The target is the tail fiber assembly protein from Aeromonas, and the binder is a nanobody, with residues numbered straight along each chain.
Target sequence: MNIEILDSDGSVVNVIVATEQFAEEVHPGRWRTQPVELPPSIAEVVTIKLMEIKAEAERRITALDWRLQRAQERELIGESGVETVQDVLLLREQIRQASNAAELAVSTLTDVGAVQAFTW
Starting nanobody, our first working design: QVQLVESGGGLVQAGGSLRLSCAASGSSISNYMIGWYRQAPGKQRELVAAIFGFGITVYADSVKGRFTLSRDNAKNTVYLQMNSLKPEDTAVYYCNVLGGTSYWGQGTQVTVSS

In silico complex, binder last:
């Protein structure tokens, strides 16, 4: 087990792999077992990943704002043969469909590692 | 930049099967997450199946259990196996990279007769 070796202030100055018996023999009264960090649950990891997917979808959609504004201005002056408002709106819908599919995919996973490695 | 070409559509009776192909060129299909979309006359194009990394697949409720999406990296192709076809599956089917692009191929027509 991991043993934290302490200084006189209680601050950790080393970590060793030893038994409690060894730690007490060599560092009497100046050690403790290293606290166990609980691994994240599947529910916690899925929640975080879904938030990340939503945030990325929003970033991609927001990145189209200048193209949407440009298309609106060009339509007002009657320009043809260029990217239209509808073209940009359909692209935003494709991003929404992709992110919705990604959220569904993550929701089917039961392995923490698979969720953490998931990309879209 | 990857180019995708759809094929495999046709006329089939209800209850029949078809396999659609999405052949990639210009880049490896394995670099992309691919969706199959369909568009019936007068309707918006909808995503019906998608394949992500590690072979993770998702399906629209309307096709779940009937459609199966697979990837063959050696042939640089994604397949959509469509079984137990219904008249409401009649549409032009498209494949494309997930996350959106302004370019769409011509698609492949699937017509399911009752």
Every structure here, and every shift in binding, is a computer prediction that no experiment has checked.

We begin with Phe52Ala + Gly99Ser, and this variant is much less likely to bind, by the model. Phe52, in the second binding loop (CDR2), lies against the target's Ala101, Ala102, Ala105, Phe118 and Trp120. Gly99, in the third loop (CDR3), only brushes Arg60, Ile95 and Ala98. With both mutations, the model finds no placement it trusts, so there are no new contacts to read. A likely factor is size: alanine is too small to cover what phenylalanine covered. The working design stays as it is.

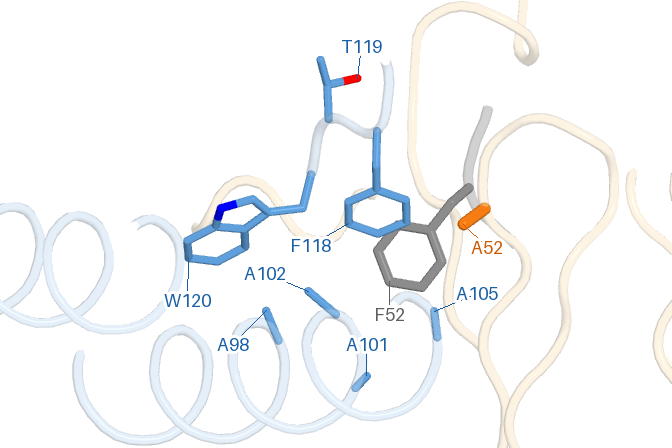
Phe52Ala in close-up, with the old side chain gray, the new one orange, and the target's Ala101, Ala105, Phe118 and Trp120 among the residues in blue. Dashes in these pictures mark polar contacts in a single prediction; some don't hold up in repeat predictions, and the text doesn't count them.

Next comes Leu98Phe + Gly99Trp, both in CDR3, and computed binding goes up. Leu98 had only grazed the target's Ala98; Phe98 now rests on Arg60. Trp99 makes no lasting contact of its own. The nanobody also shifts: the backbone of Asn31 hydrogen-bonds to Thr119, Met33 reaches Ala98 while leaving Thr119, and Tyr37 meets Gln94. The backbone bond from Thr101 to Gln94 is lost. Perhaps the larger aromatic side chains favor this new placement, but the pair can't be split. This variant becomes the working design.

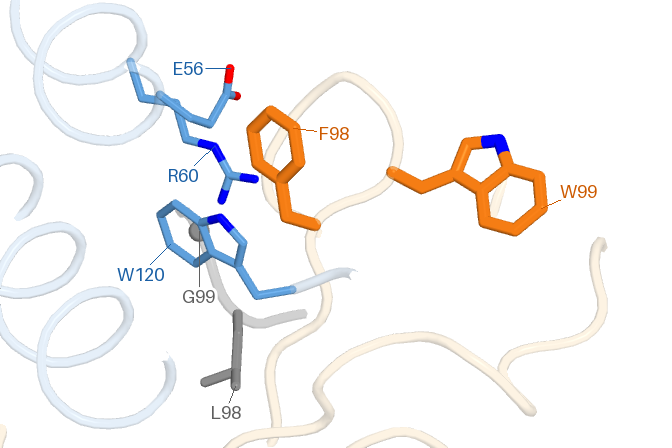
Leu98Phe + Gly99Trp in close-up, with the old binder laid onto the new pose and the target's Glu56, Arg60 and Trp120 drawn.

On that background we have Phe52Ser + Phe98Leu, and predicted binding is sharply reduced. Before the change, Phe52 covers the target's alanines along with Phe118 and Trp120, and Phe98 sits on Arg60. Afterwards the model can't settle on a docked arrangement. Serine is small and polar, which probably suits this greasy patch poorly. Leu98 changes at the same time, so the blame can't be assigned with certainty. We keep the working design.

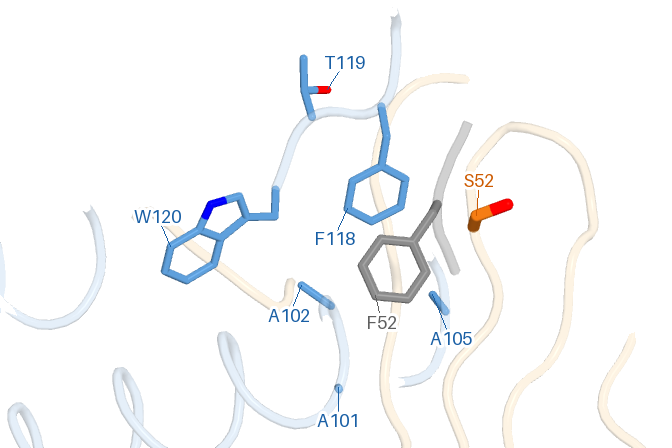
Phe52Ser in close-up, with the target's Ala101, Ala102, Ala105, Phe118 and Trp120 among the residues drawn.

Asn31Ser + Phe98Leu pairs a mutation in the first binding loop, CDR1, with one in CDR3, and it is less likely to bind, by the model. Asn31's backbone had a hydrogen bond to the target's Thr119; Ser31 merely grazes that residue. Leu98 makes only light contact with Arg60, Gln94, Ala98 and Trp120, where Phe98 had rested firmly on Arg60. The binder's Ser102 does gain a hydrogen bond to Gln94. That gain apparently doesn't repay the looser contacts elsewhere. The working design is unchanged.

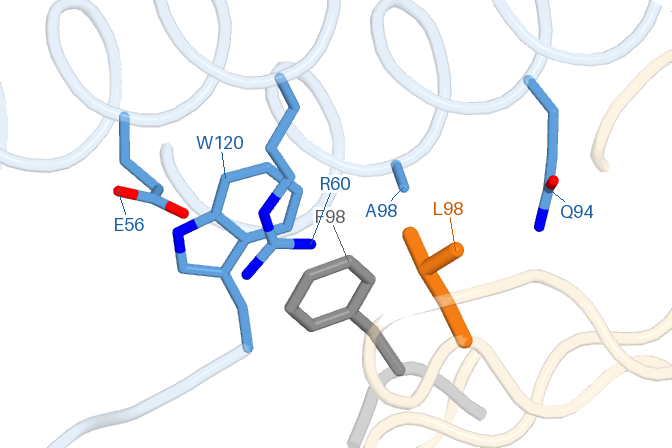
Phe98Leu in close-up, with the target's Glu56, Arg60, Gln94, Ala98 and Trp120 drawn.

What about Phe52Tyr + Phe98Leu? This one is predicted to bind more weakly. The nanobody takes up a different pose, in which Tyr52 touches the target's Ala98 and Ala101 but no longer reaches Ala102, Ala105, Phe118 or Trp120. Leu98 moves from Arg60 to Gln94. Tyrosine keeps the aromatic ring but adds a polar hydroxyl, which may be unwelcome in an apolar pocket. Again, two mutations share the result, and the working design stands.

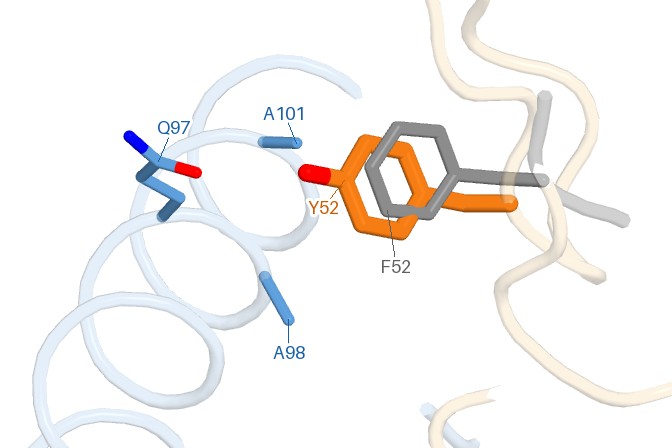
Phe52Tyr in close-up, with the old binder laid onto the new pose and the target's Gln97, Ala98 and Ala101 drawn.

Now two neighbors in CDR1, Asn31Thr + Met33Val: predicted binding falls a long way. In the working design, Asn31 holds Thr119 through its backbone, and Met33 lies against the target's Ala98 and Trp120. In the variant, no docked position is reliable enough to interpret. Both replacements are fairly mild, and the contacts don't explain so large a drop, nor which mutation causes it. We carry nothing forward.

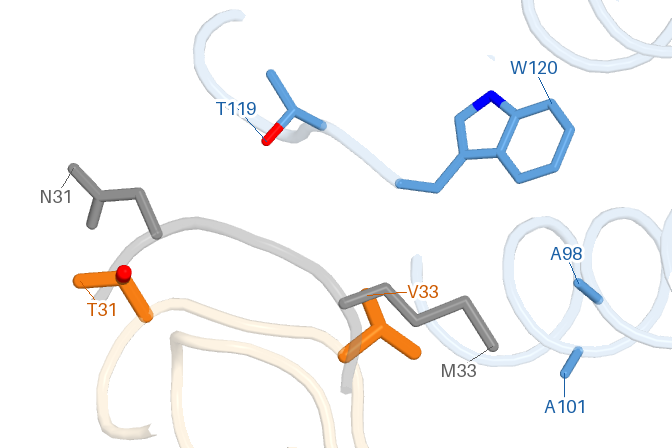
Asn31Thr + Met33Val in close-up, with the target's Ala98, Ala101, Thr119 and Trp120 drawn.

Tyr32Ile + Phe52Ile is also much less likely to bind, by the model. Tyr32, in CDR1, has no lasting contact with the target to begin with, whereas Phe52 touches the alanine patch, Phe118 and Trp120. Once both become isoleucine, the predicted placement is too uncertain to read. Isoleucine is greasy enough, but it lacks phenylalanine's flat ring, and that may matter at position 52. The working design remains.

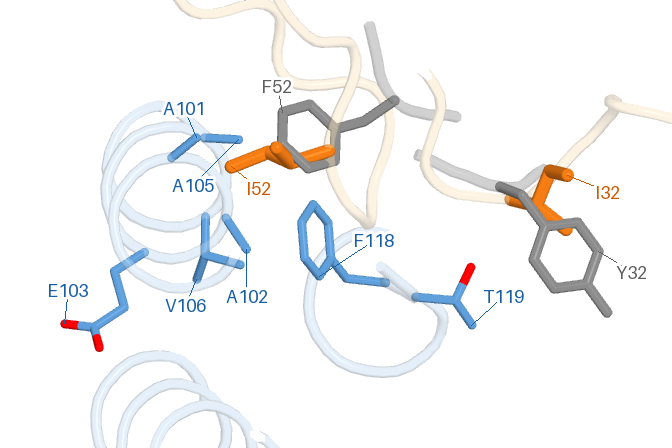
Tyr32Ile + Phe52Ile in close-up, with the variant laid onto the earlier design's pose and the target's Ala101, Ala102, Ala105 and Phe118 among the residues drawn.

With Met33Pro + Gly53Ile, computed binding goes down steeply. Met33 had been in contact with the target's Ala98 and Trp120; Gly53, in CDR2, had no steady partner. The model offers no dependable pose for the pair. Gly53 sits right beside Phe52, so a bulky isoleucine there could plausibly disturb the loop, though proline at 33 arrives in the same step. The working design is kept.

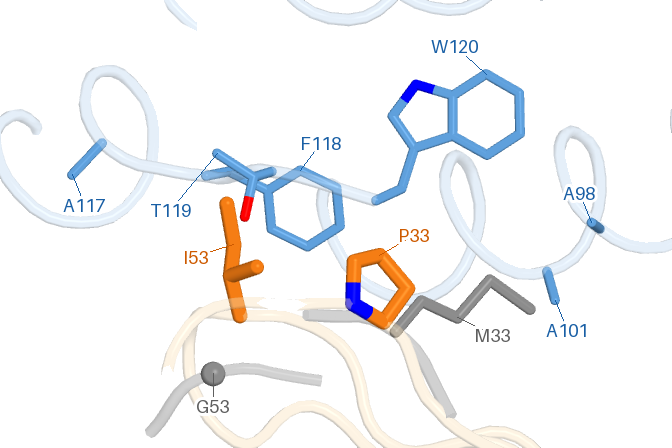
Met33Pro + Gly53Ile in close-up, with the variant laid onto the earlier design's pose and the target's Ala98, Phe118, Thr119 and Trp120 among the residues drawn.

Met33Ser + Phe98Leu leaves predicted binding essentially unchanged. The pose shifts, and contacts are traded. Ser33 only skims the target's Thr119 and Trp120. The backbones of Val97 and Leu98 now hydrogen-bond to Gln94, Trp99 settles on Arg60, and Ser102 meets Leu91. Gone are Asn31's backbone bond to Thr119 and Tyr37's contact with Gln94. Gains and losses seem roughly to cancel. With no improvement, the working design holds its place.

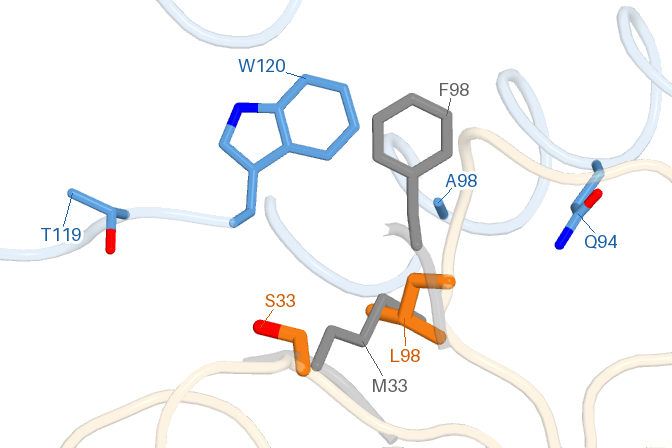
Met33Ser + Phe98Leu in close-up, with the old binder laid onto the new pose and the target's Gln94, Ala98, Thr119 and Trp120 drawn.

We turn to CDR2 for Phe52Ile + Ile56Leu, and this variant is predicted to bind far more weakly. Phe52 spans the target's alanines, Phe118 and Trp120, while Ile56 sits against Ala105 and Leu109. After the change, the model commits to no single arrangement. Leucine and isoleucine are alike in size and greasiness, so losing the ring at 52 looks like the bigger disturbance, but that is inference. The working design doesn't move.

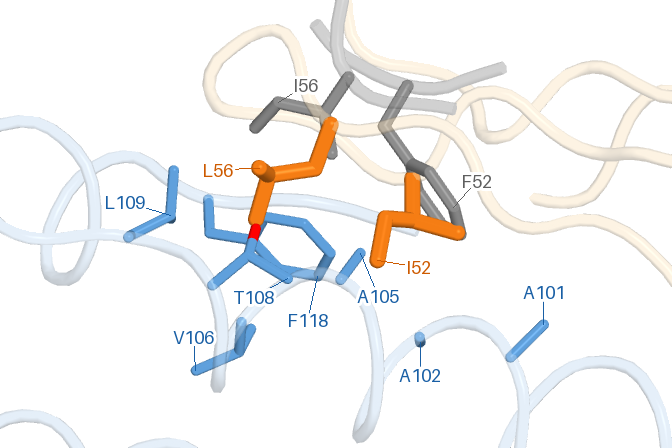
Phe52Ile + Ile56Leu in close-up, with the variant laid onto the earlier design's pose and the target's Ala101, Ala105, Leu109 and Phe118 among the residues drawn.

For Ile56Phe + Phe98Ile, predicted binding is greatly reduced. Ile56 starts out against the target's Ala105 and Leu109, and Phe98 against Arg60. The docked position then becomes too doubtful to describe. A larger ring at 56 may crowd its spot, and isoleucine at 98 gives up an aromatic surface beside Arg60. Either could contribute. Neither mutation is carried forward.

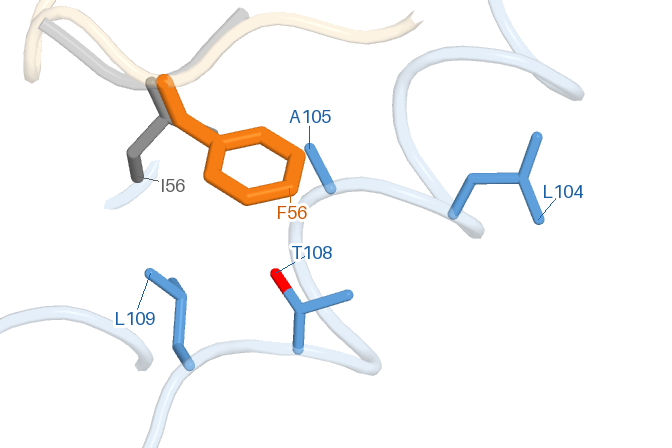
Ile56Phe in close-up, with the target's Leu104, Ala105, Thr108 and Leu109 drawn.

Asn31Phe + Val58Thr joins CDR1 to the far end of CDR2, and it is much less likely to bind, by the model. This time we can see the contacts. Phe31 barely meets the target's Thr119 and has lost the backbone hydrogen bond. Thr58 still rests on Leu104 and Ala105 but has let go of Ala101. Threonine's polar hydroxyl is probably a poorer match for these apolar residues than valine was. Even so, the visible losses look small for such a large drop. The working design stays.

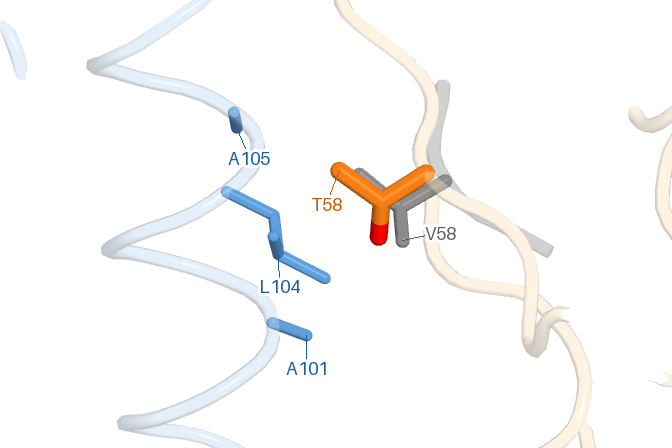
Val58Thr in close-up, with the target's Ala101, Leu104 and Ala105 drawn.

Phe52Leu + Ile56Gln sends computed binding down by a large margin. These side chains had covered neighboring parts of the target: Phe52 on the alanines, Phe118 and Trp120, and Ile56 on Ala105 and Leu109. The variant has no trustworthy pose. Glutamine is polar, an unlikely partner for Leu109, and leucine is a smaller, ringless stand-in for phenylalanine. We can't weigh one against the other, and the working design is retained.

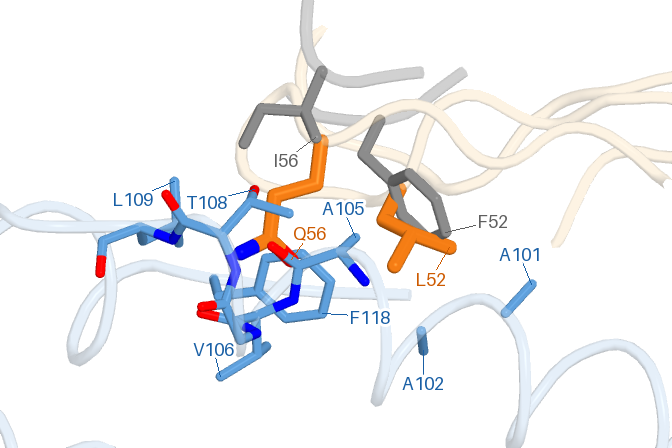
Phe52Leu + Ile56Gln in close-up, with the variant laid onto the earlier design's pose and the target's Ala102, Ala105, Leu109 and Phe118 among the residues drawn.

Back in CDR1, Asn31Phe + Met33Tyr is predicted to bind much more weakly. Asn31's backbone bond to the target's Thr119 and Met33's contact with Ala98 and Trp120 both give way to a placement the model can't pin down. Two bulky rings replace two slimmer side chains, and crowding is a reasonable suspicion. The working design is still the one to beat.

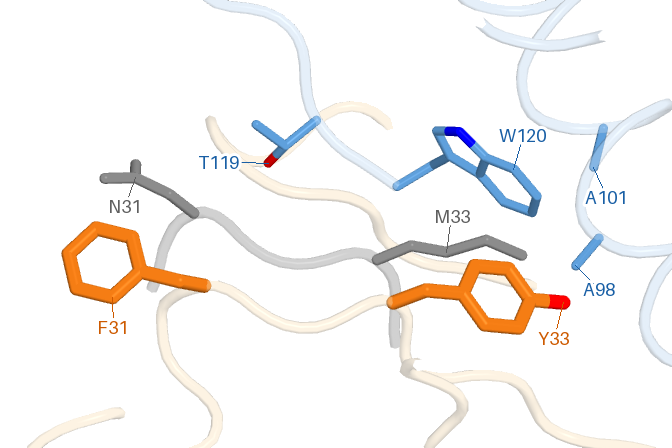
Asn31Phe + Met33Tyr in close-up, with the target's Ala98, Ala101, Thr119 and Trp120 drawn.

Met33Trp + Phe98Tyr brings another steep fall in predicted binding. Met33 had touched the target's Ala98 and Trp120, and Phe98 had touched Arg60. With tryptophan and tyrosine in their places, no firm docking emerges. Tryptophan is much bulkier than methionine and may not fit between the binder and this part of the target. Tyrosine's share in the result is unknown. The working design carries on.

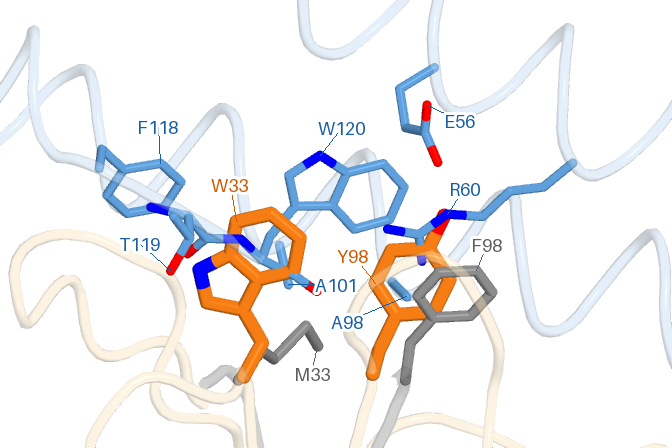
Met33Trp + Phe98Tyr in close-up, with the variant laid onto the earlier design's pose and the target's Arg60, Ala98 and Trp120 among the residues drawn.

Phe52Ala + Val58Ile, both in CDR2, is far less likely to bind, by the model. Phe52 gives up its cover over the target's alanines, Phe118 and Trp120, and Val58 had been resting on Ala101, Leu104 and Ala105. No confident contacts replace them. Isoleucine is only slightly larger than valine, so the shrinkage at 52 is the likelier problem, though the two aren't separated. We return to the working design.

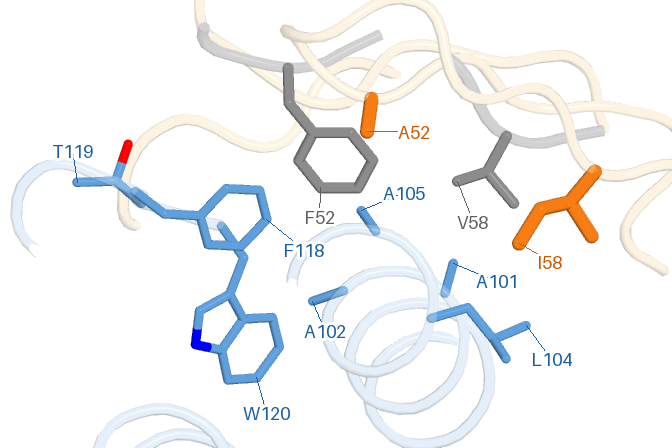
Phe52Ala + Val58Ile in close-up, with the target's Ala101, Leu104, Ala105, Phe118 and Trp120 among the residues drawn.

In Phe52Tyr + Ile56Phe, CDR2 carries two rings, and predicted binding is reduced, plainly but not drastically. The nanobody docks differently. Tyr52 touches the target's Ala98 and Ala101 and leaves the rest of its old patch; Phe56 lies on Ala101, Leu104 and Ala105 but loses Leu109. The new greasy contact at 56 evidently doesn't make up for what goes missing. The working design is unchanged.

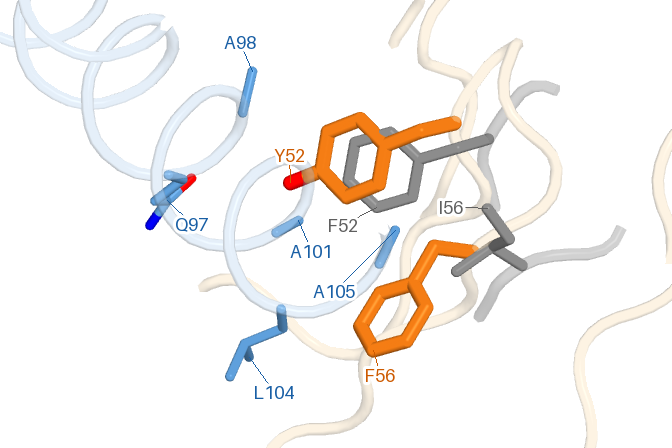
Phe52Tyr + Ile56Phe in close-up, with the old binder laid onto the new pose and the target's Gln97, Ala98, Ala101, Leu104 and Ala105 drawn.

Then there is Met33Pro + Phe98Leu, and predicted binding is improved. Pro33 keeps its hold on the target's Trp120 but leaves Ala98, which Leu98 now covers. The backbones of Val97 and Leu98 hydrogen-bond to Gln94, and Trp99 lands on Arg60. Asn31's bond to Thr119 and Tyr37's contact with Gln94 disappear. Compare Met33Ser + Phe98Leu, built on the same background: only residue 33 differs, and apolar proline probably suits Trp120 better than polar serine. This variant becomes the working design.

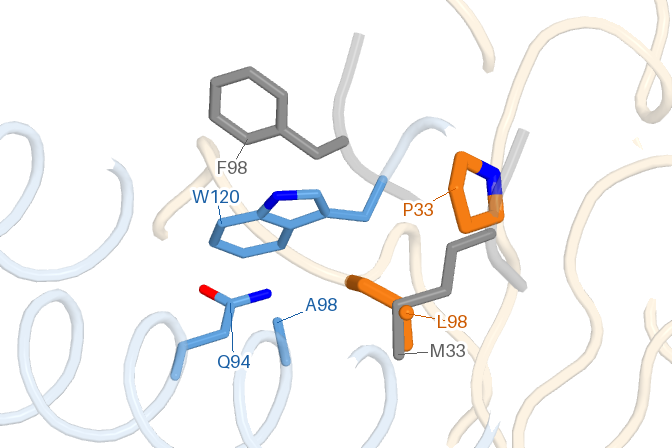
Met33Pro + Phe98Leu in close-up, with the old binder laid onto the new pose and the target's Gln94, Ala98 and Trp120 drawn.

That is also the best design overall. Position 98 is back to its original leucine, so it differs from the starting nanobody by Met33Pro + Gly99Trp, and it is predicted to bind more tightly, with moderate confidence in the modelled interface.
Final nanobody: QVQLVESGGGLVQAGGSLRLSCAASGSSISNYPIGWYRQAPGKQRELVAAIFGFGITVYADSVKGRFTLSRDNAKNTVYLQMNSLKPEDTAVYYCNVLWGTSYWGQGTQVTVSS

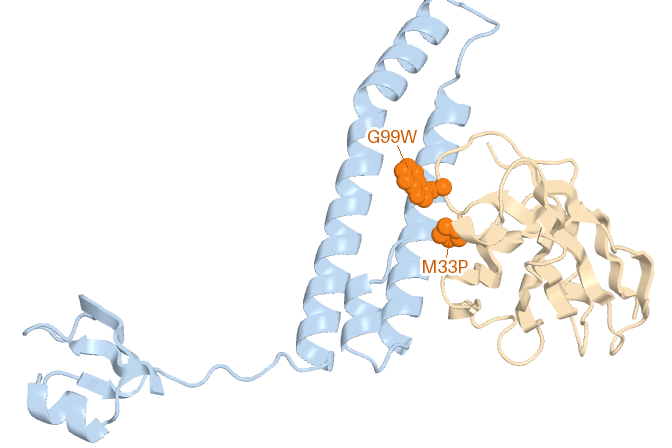
The whole final complex, with the target pale blue, the binder pale orange, and the side chains that differ from the start shown as orange spheres.

So what does this target want from a binder? The predictions favor a greasy CDR2 lying along the target's apolar surface. Position 52 is the clearest case: keep phenylalanine, which covers Ala101, Ala102, Ala105, Phe118 and Trp120. Alanine, serine, leucine, isoleucine and tyrosine all come with weaker predicted binding, though always alongside a second mutation. Position 56 favors isoleucine against Ala105 and Leu109, and position 58 favors valine against Ala101, Leu104 and Ala105. No replacement at either helps, but none was tried alone.

At position 33, the predictions favor something compact and apolar facing Trp120. Proline does better than serine when all else is equal, and tyrosine and tryptophan appear only in variants that fall far. Proline is no guarantee, since it also appears in a poor variant with Gly53Ile.

In CDR3, tryptophan at 99 belongs to both improved designs, and in the final one it rests on Arg60. The best residue at 98 depends on its surroundings: phenylalanine arrives with the first gain, leucine with the second, and leucine also features in weaker variants. In the final pose, the backbones of Val97 and Leu98 bond to Gln94, while in the framework those of Arg45 and Leu47 bond to Gln97.

What to avoid, then, is shrinking or adding polarity at 52, placing bulky rings at 33, and disturbing 56 or 58 without good reason. Position 31 calls for caution too: every change tried there comes with weaker predicted binding, yet the final design does without that residue's bond to Thr119, so the contacts alone don't tell us why.